# Designing a minibinder against a Pseudonocardiaceae histidine kinase

This site on a histidine kinase from Pseudonocardiaceae posed a mixed chemical problem. An exposed strand edge offered backbone groups for hydrogen bonding, while the neighbouring helices and loops placed hydrophobic patches among charged side chains. A binder had to cover the nonpolar surface while finding partners for the polar groups it shielded from water.

Target sequence: MSTTPPSGPLPGPPADPPTPEQRHDELLQRIGGLLLDAAPEDFRRIDLLVRMTVAVQDLALTVYRPDGSTPEVLPPEELTAAFQEMRRVLHQPGRGTWFSCRCVVNAPVRIDITYNFDHDPLFSPPVPAADFARDLEVFPRDEVFLPDWLRAKLAEAATEERNA

Starting binder, 90 residues: MLIEMSDEEFEAFFDFIEEGGIPVSEEDRRELREFRREFRELRRRGERRRRSYRPDIRGSIEFTPLELLKIKIEKRYRRSVEEFLRRYRR

Predicted complex (target, then binder):
Amino acid sequence: MSTTPPSGPLPGPPADPPTPEQRHDELLQRIGGLLLDAAPEDFRRIDLLVRMTVAVQDLALTVYRPDGSTPEVLPPEELTAAFQEMRRVLHQPGRGTWFSCRCVVNAPVRIDITYNFDHDPLFSPPVPAADFARDLEVFPRDEVFLPDWLRAKLAEAATEERNA
Amino acid sequence: MLIEMSDEEFEAFFDFIEEGGIPVSEEDRRELREFRREFRELRRRGERRRRSYRPDIRGSIEFTPLELLKIKIEKRYRRSVEEFLRRYRR
Repeated sequence: MSTTPPSGPLPGPPADPPTPEQRHDELLQRIGGLLLDAAPEDFRRIDLLVRMTVAVQDLALTVYRPDGSTPEVLPPEELTAAFQEMRRVLHQPGRGTWFSCRCVVNAPVRIDITYNFDHDPLFSPPVPAADFARDLEVFPRDEVFLPDWLRAKLAEAATEERNA
Repeated sequence: MLIEMSDEEFEAFFDFIEEGGIPVSEEDRRELREFRREFRELRRRGERRRRSYRPDIRGSIEFTPLELLKIKIEKRYRRSVEEFLRRYRR
């Protein structure tokens, strides 16, 4: 029986898939590029707050100019898909994924993002408790990683399902 | 809209402008020549992104000067870049 031959002629073996850290870097670079493309060239600061489950996506974008004015800038449509992928990249099996994040771009161009895994994202207006229950079907959490507010949402969703 | 041209595409874009493929003002042509010089210098320096990553708390990156220049050119010359790409990305 012959052994498996090495990769085909001339090209090397297929590249390994990106690590979560590499994928995070690629996504954050893409998010930053989308924000820089959308903002006026003279921006001083970009502040983006994202609240997200599989069912609901809320992006609040504020851009500051050096004179303190806040021009109207709509979030580019591509941002939603980028953040949905970031929820998948940062998913920790049994620990779920983040429900909100804050992305800040300061001139010259440093992009900083912080993720909220464990606090109520405080959607405004409120979303149905079922949205959190559905999110945990996609990104499950072991019981030790269910904060009290989320446990209450799951109980509320279960009551709503029985009464439907 | 983010375009994200490659380094090779940027060189082809600069050639296309110099060859008169798209009419641009003399001021814009002069600026694009200066951007081309800056682009080549920044490519030669080869700076890489600085980053940090803490997987359940935060991340950061700093865009390189080359990345910032690319975004500036694509944004400032959006129509010219889009017309060039319609002919070169078949």

All structures and affinity changes described here were predicted, with no binding measurements behind them.

In the starting model, the binder's second strand paired with the target's strand edge, and its third helix lay near target L36 to E41. A script chose replacements in the binder and applied them to the baseline, meaning the best design up to that point.

## Design 1: S80A

Binder S80, in the third helix, had no lasting contact with the target. Replacing it with alanine left predicted affinity essentially unchanged, and the baseline was kept. A80 also stayed clear of the target, which probably explains the indifference. A contact between binder F63 and target I111 disappeared at no evident cost.

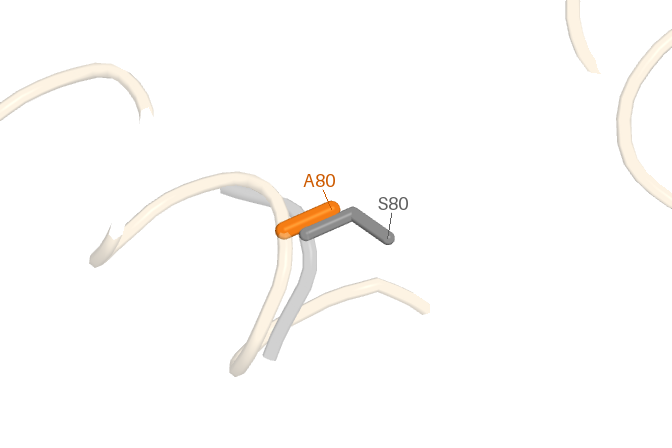
The S80A site, with no target residue near enough to draw; close-ups show the old side chain in gray, the new one in orange and any target residues in blue. Each close-up shows one of several predicted models, with close polar atoms joined by dashes; the text counts only contacts that most of the models share.

## Design 2: R58A + E67P + R78E

Binder R58, in the second strand, rested against target T114. In the third helix, E67 grazed target Q29 and R78 formed a salt bridge with target D37. Predicted affinity decreased sharply, and the replacements were discarded.

The binder could no longer be placed reliably. Proline may have distorted the helix, and E78 would have brought a negative charge toward target D37, but the three effects could not be separated.

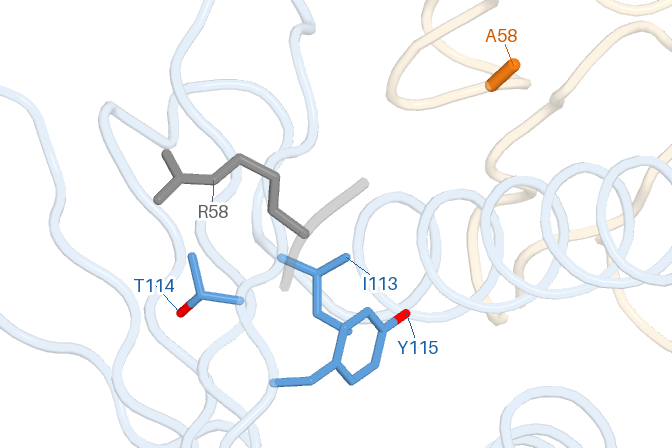
R58A overlaid on the baseline's pose, with target I113, T114 and Y115.

## Design 3: G59M

Binder G59, in the second strand, shared a backbone hydrogen bond with target I113. Methionine caused a large decrease in predicted affinity, so glycine stayed.

No dependable bound arrangement emerged. A likely explanation is crowding: glycine has no side chain and can lie very close to a surface, whereas methionine may have pushed the paired strands apart.

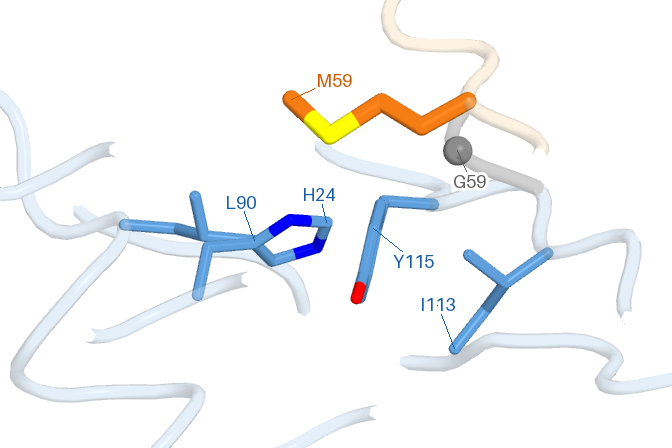
G59M among target H24, L90, I113 and Y115.

## Design 4: I61Y

Further along that strand, binder I61 nestled against target L28, Q29 and I111 and made a backbone hydrogen bond with I111. With tyrosine, predicted affinity decreased steeply, and the design was dropped.

The modelled complex was too uncertain to show new contacts. The long, rigid ring probably did not fit the space that isoleucine occupied between the target's helix and strand.

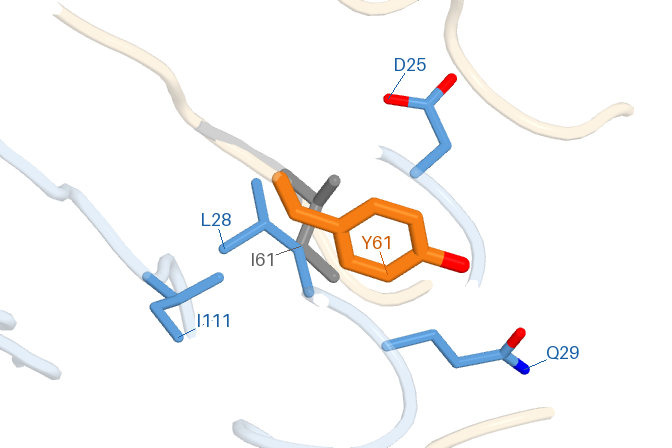
I61Y with target D25, L28, Q29 and I111.

## Design 5: K75H

From the third helix, binder K75 hydrogen bonded to the backbone of target L36, D37 and A39 and lay against target D37 and E41. A large decrease in predicted affinity followed its replacement, and lysine was retained.

The variant had no trustworthy binding position. Lysine's flexible chain and positive tip suit the exposed carbonyls at the end of a helix, and histidine, shorter and mostly neutral, probably could not reach or satisfy them.

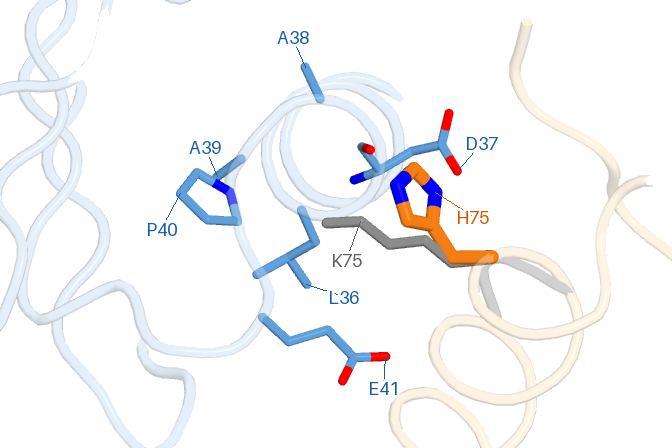
K75H overlaid on the baseline's pose, beside target L36 through E41.

## Design 6: I57T + E62I

Both positions lay in the binder's second strand, where I57 paired through its backbone with target Y115, and E62 leaned on target R110 and formed a salt bridge with it. Predicted affinity decreased, leaving the baseline in place.

T57 kept the backbone bond, while I62 touched target V109 in place of R110. Binder S60 also lost its hydrogen bond to target R110, and binder I61 its packing against target I111. Weaker engagement of that arginine was a plausible cause, although I57T may have contributed.

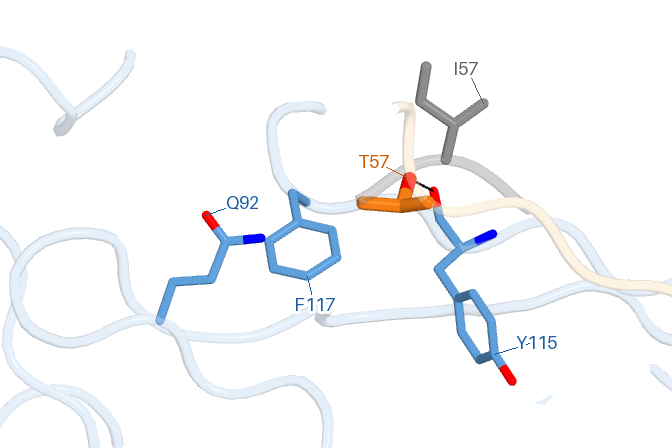
I57T near target Q92, Y115 and F117.

## Design 7: I61F

Phenylalanine replaced binder I61, the strand residue seated against target L28, Q29 and I111. Predicted affinity decreased greatly, and isoleucine remained.

As with tyrosine, the binder's placement was unresolved. Since phenylalanine lacks tyrosine's hydroxyl, the two results together pointed to the size or shape of the ring as the difficulty.

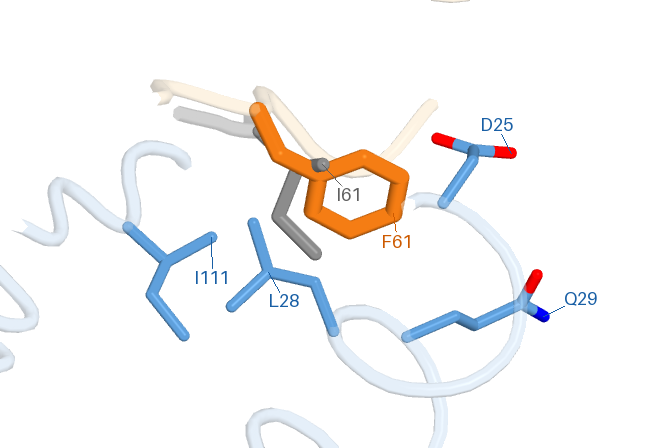
I61F with target D25, L28, Q29 and I111.

## Design 8: R49S

Binder R49, in a loop, made a salt bridge with target D25 and lay along target Q29. Predicted affinity held about steady with serine, and the baseline did not change.

S49 only brushed target Q29. Elsewhere, binder I61 shifted its packing from target I111 to D25, binder E67 gained a hydrogen bond to target Q29, and binder K75 lost touch with target E41. The gains may have offset the losses, or the salt bridge may have been worth little.

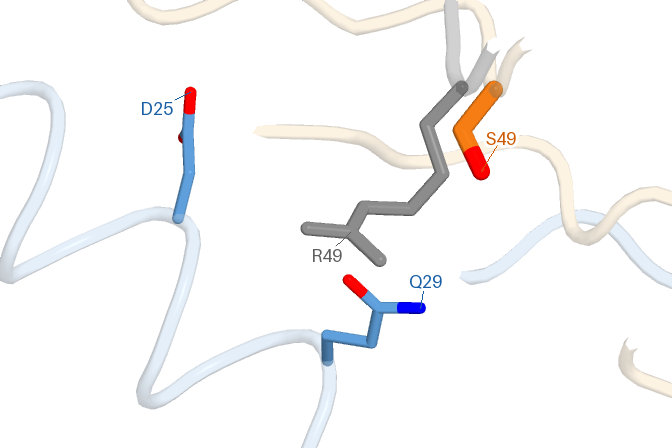
R49S beside target D25 and Q29.

## Design 9: L2R

Near the binder's N-terminus, L2 covered target G33 and L34. Arginine made no appreciable difference to predicted affinity and was not adopted.

R2 touched target G33 and D37, while binder M1 lost its backbone hydrogen bond to target D37 and binder K75 its contact with target E41. This terminal loop seemed able to trade one set of modest contacts for another.

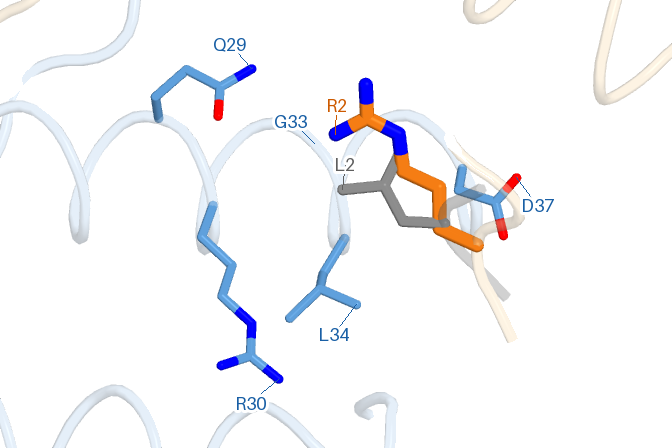
L2R with target Q29, R30, G33, L34 and D37.

## Design 10: R49K + R76P

Binder loop residue R49 contacted target Q29 and paired its charge with target D25, while R76, in the third helix, lay against target E41 in another salt bridge. The pair of replacements decreased predicted affinity severely and was set aside.

No reliable complex was obtained. Because position 49 had tolerated serine, proline was the likelier cause. It would have removed a salt bridge and could have bent the helix next to binder K75, though it was not tested alone.

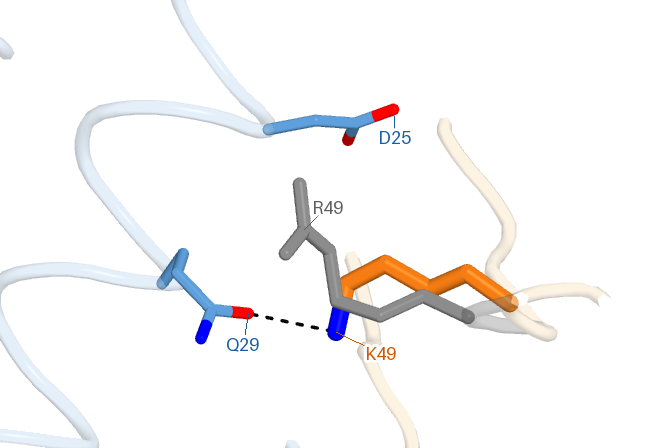
R49K beside target D25 and Q29.

## Design 11: D56P + R58I

Binder D56, in the loop before the second strand, touched target F117, and R58 lay against target T114. The result was a decrease in predicted affinity, and neither replacement was kept.

P56 still met target F117, but I58 lost the contact with target T114 and only skimmed I113. A new salt bridge between binder R51 and target E21 did not make up the difference. Either the lost packing or proline's restricted backbone could have been responsible.

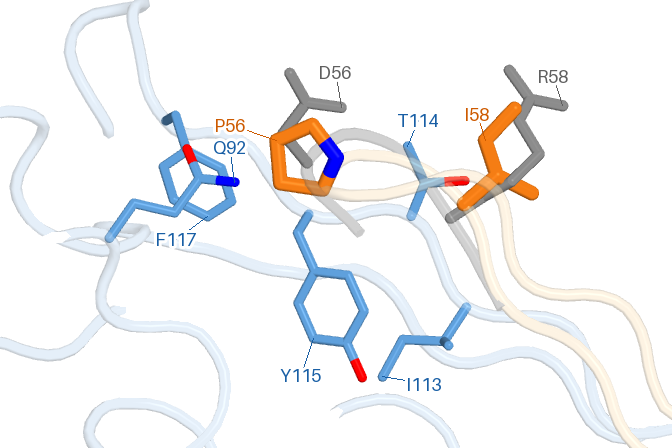
D56P + R58I with target Q92, I113, T114, Y115 and F117.

## Design 12: D56E + I61L

This design changed binder D56, next to target F117, and binder I61, which met target L28, Q29 and I111. Predicted affinity decreased, and the baseline stood.

The bound geometry was uncertain, so contacts could not explain the result. Leucine branches farther from the backbone than isoleucine and favors strands less, which may have mattered at a position already sensitive to shape. The longer acid at position 56 could also have played a part.

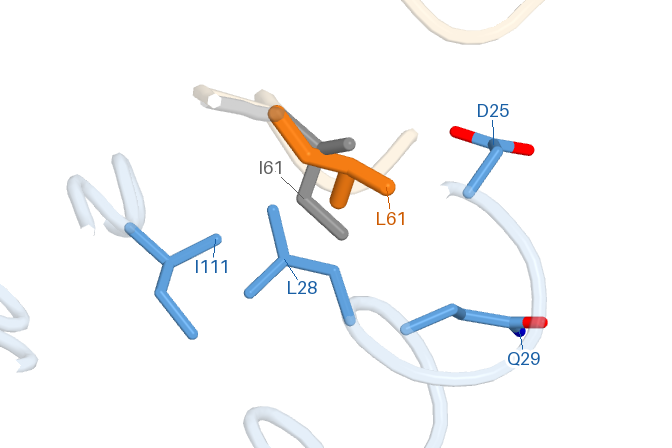
I61L with target D25, L28, Q29 and I111.

## Design 13: D56G

Here the only replacement was at binder D56, the loop residue touching target F117. Predicted affinity increased, and this design became the baseline.

G56 made only faint contact with target Q92, Y115 and F117, so added packing did not account for the gain. Removing a carboxylate from beside an aromatic ring may have spared the cost of partly dehydrating a charge. The loop may also have relaxed.

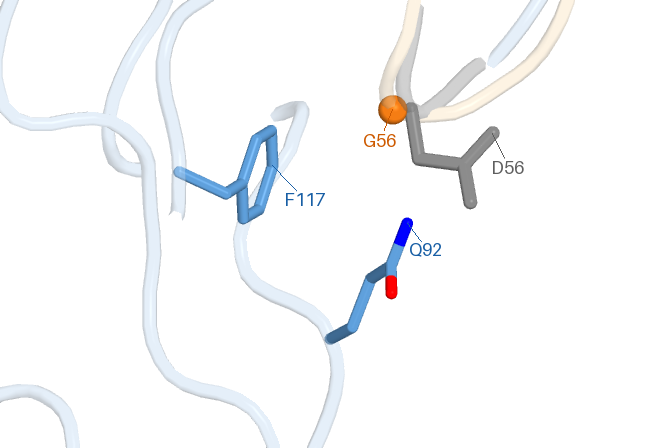
D56G near target Q92 and F117.

## Design 14: R36K + R54E

Neither binder R36, in the second helix, nor R54, in the first strand, had a persistent contact with the target. Together the replacements increased predicted affinity, and both joined G56 in the baseline.

K36 and E54 likewise made no lasting contacts, and binder L2 lost its contact with target L34. The interface therefore offered no explanation. An effect on the binder's own fold or charge balance was possible, but could not be assigned to either replacement.

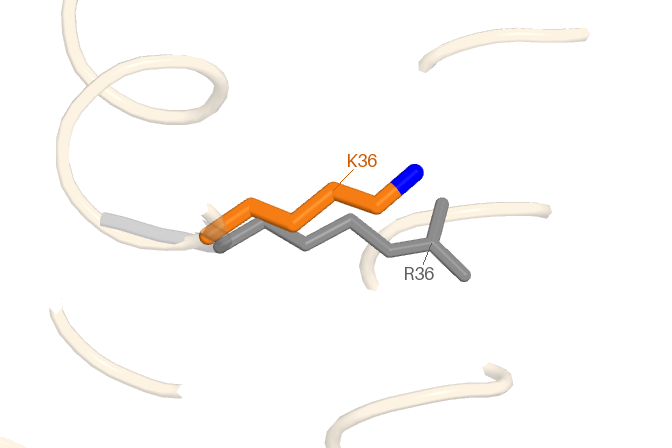
The R36K site, with no target residue near enough to draw.

## Design 15: I57L

Binder I57 joined the second strand to target Y115 through a backbone hydrogen bond. With leucine, predicted affinity was about the same, so the baseline kept isoleucine. L57 preserved the bond, as threonine had, suggesting that this position contributed mainly through its backbone.

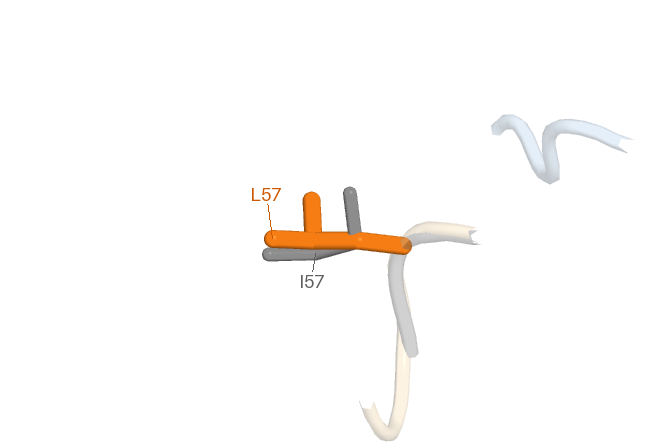
The I57L site, with no target residue within drawing distance.

## Design 16: M1G + R49S + G56W

All three positions lay in binder loops. In the baseline, M1 grazed target D37 and E78, R49 contacted target Q29 and formed a salt bridge with D25, and G56 lightly touched target Q92, Y115 and F117. An increase in predicted affinity made this design the new baseline.

W56 spread across target L90, Q92 and F117 and hydrogen bonded to the L90 backbone. G1 kept the faint contacts of M1, and S49 merely brushed target Q29. As in design 8, binder I61 shifted its packing from target I111 to D25 and binder E67 bonded to target Q29. Binder L2 also regained target L34.

Tryptophan was a plausible source of the gain, since its ring offers both a broad nonpolar face and a hydrogen bond donor, and R49S had earlier been neutral. No design isolated G56W, however, so the increase belonged to the combination.

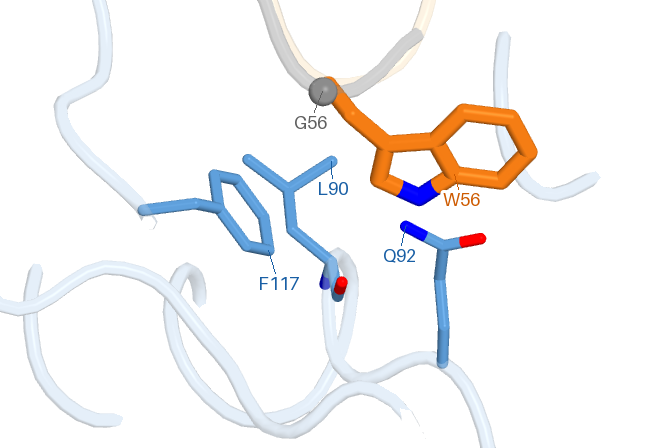
G56W with target L90, Q92 and F117.

## Design 17: G1M + W56P + E67D

Binder G1 lay loosely by target D37 and E78, W56 engaged target L90, Q92 and F117, and E67 hydrogen bonded from the third helix to target Q29. Predicted affinity decreased sharply, and the baseline was retained.

The binder's position could not be established. Proline would have removed the tryptophan's broad surface and constrained the loop, while the shorter aspartate might not have reached target Q29. The share of each replacement remained unknown.

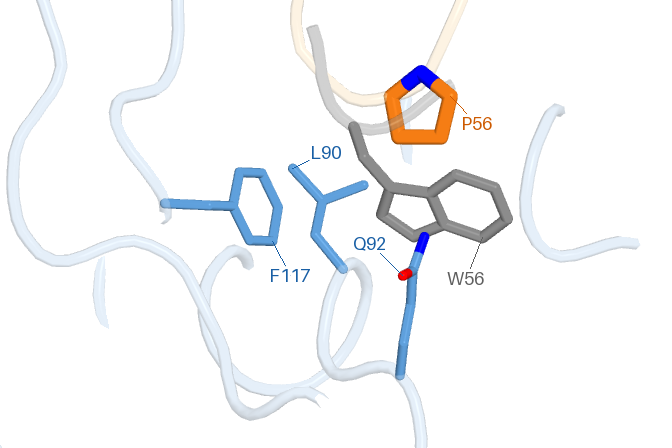
W56P with target L90, Q92 and F117.

## The best design

Design 16 was the best overall, with a large increase in predicted affinity over the start. It carried M1G + R36K + R49S + R54E + D56W.

Final sequence: GLIEMSDEEFEAFFDFIEEGGIPVSEEDRRELREFKREFRELRRRGERSRRSYEPWIRGSIEFTPLELLKIKIEKRYRRSVEEFLRRYRR

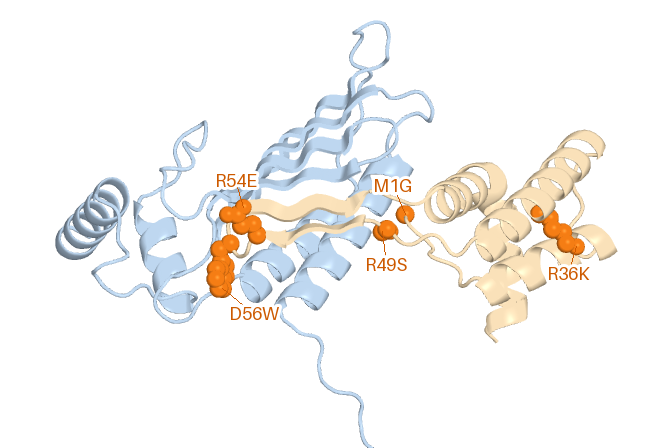
The whole final complex, with the target in pale blue, the binder in pale orange and side chains that differ from the start as orange spheres.

## What the target wanted from a binder

The predictions favored a binder strand paired with the target's edge, with the backbones of binder I57, G59, I61 and F63 bonded to target Y115, I113, I111 and V109, respectively. Glycine was preferred at 59 and isoleucine at 61, while 57 also accepted leucine. Binder F63, L68 and I71 supplied hydrophobic cover around target L36 and V109. At binder position 56, glycine outperformed aspartate, and the best combination placed tryptophan against target L90, Q92 and F117.

Around this core, the predictions favored lysine at binder position 75, reaching the target backbone at the end of a helix. The best model also kept salt bridges from binder E4, E62, R76 and R78 to target R30, R110, E41 and D37, respectively, although none was tested alone. Binder positions 2, 49 and 80 tolerated the single replacements tried.

The predictions argued most directly against methionine at 59, aromatic rings at 61 and histidine at 75. With less certainty, because the replacements came in groups, they also disfavored proline in the third helix or at 56, loss of the acid at 62, and a negative charge at 78 facing target D37.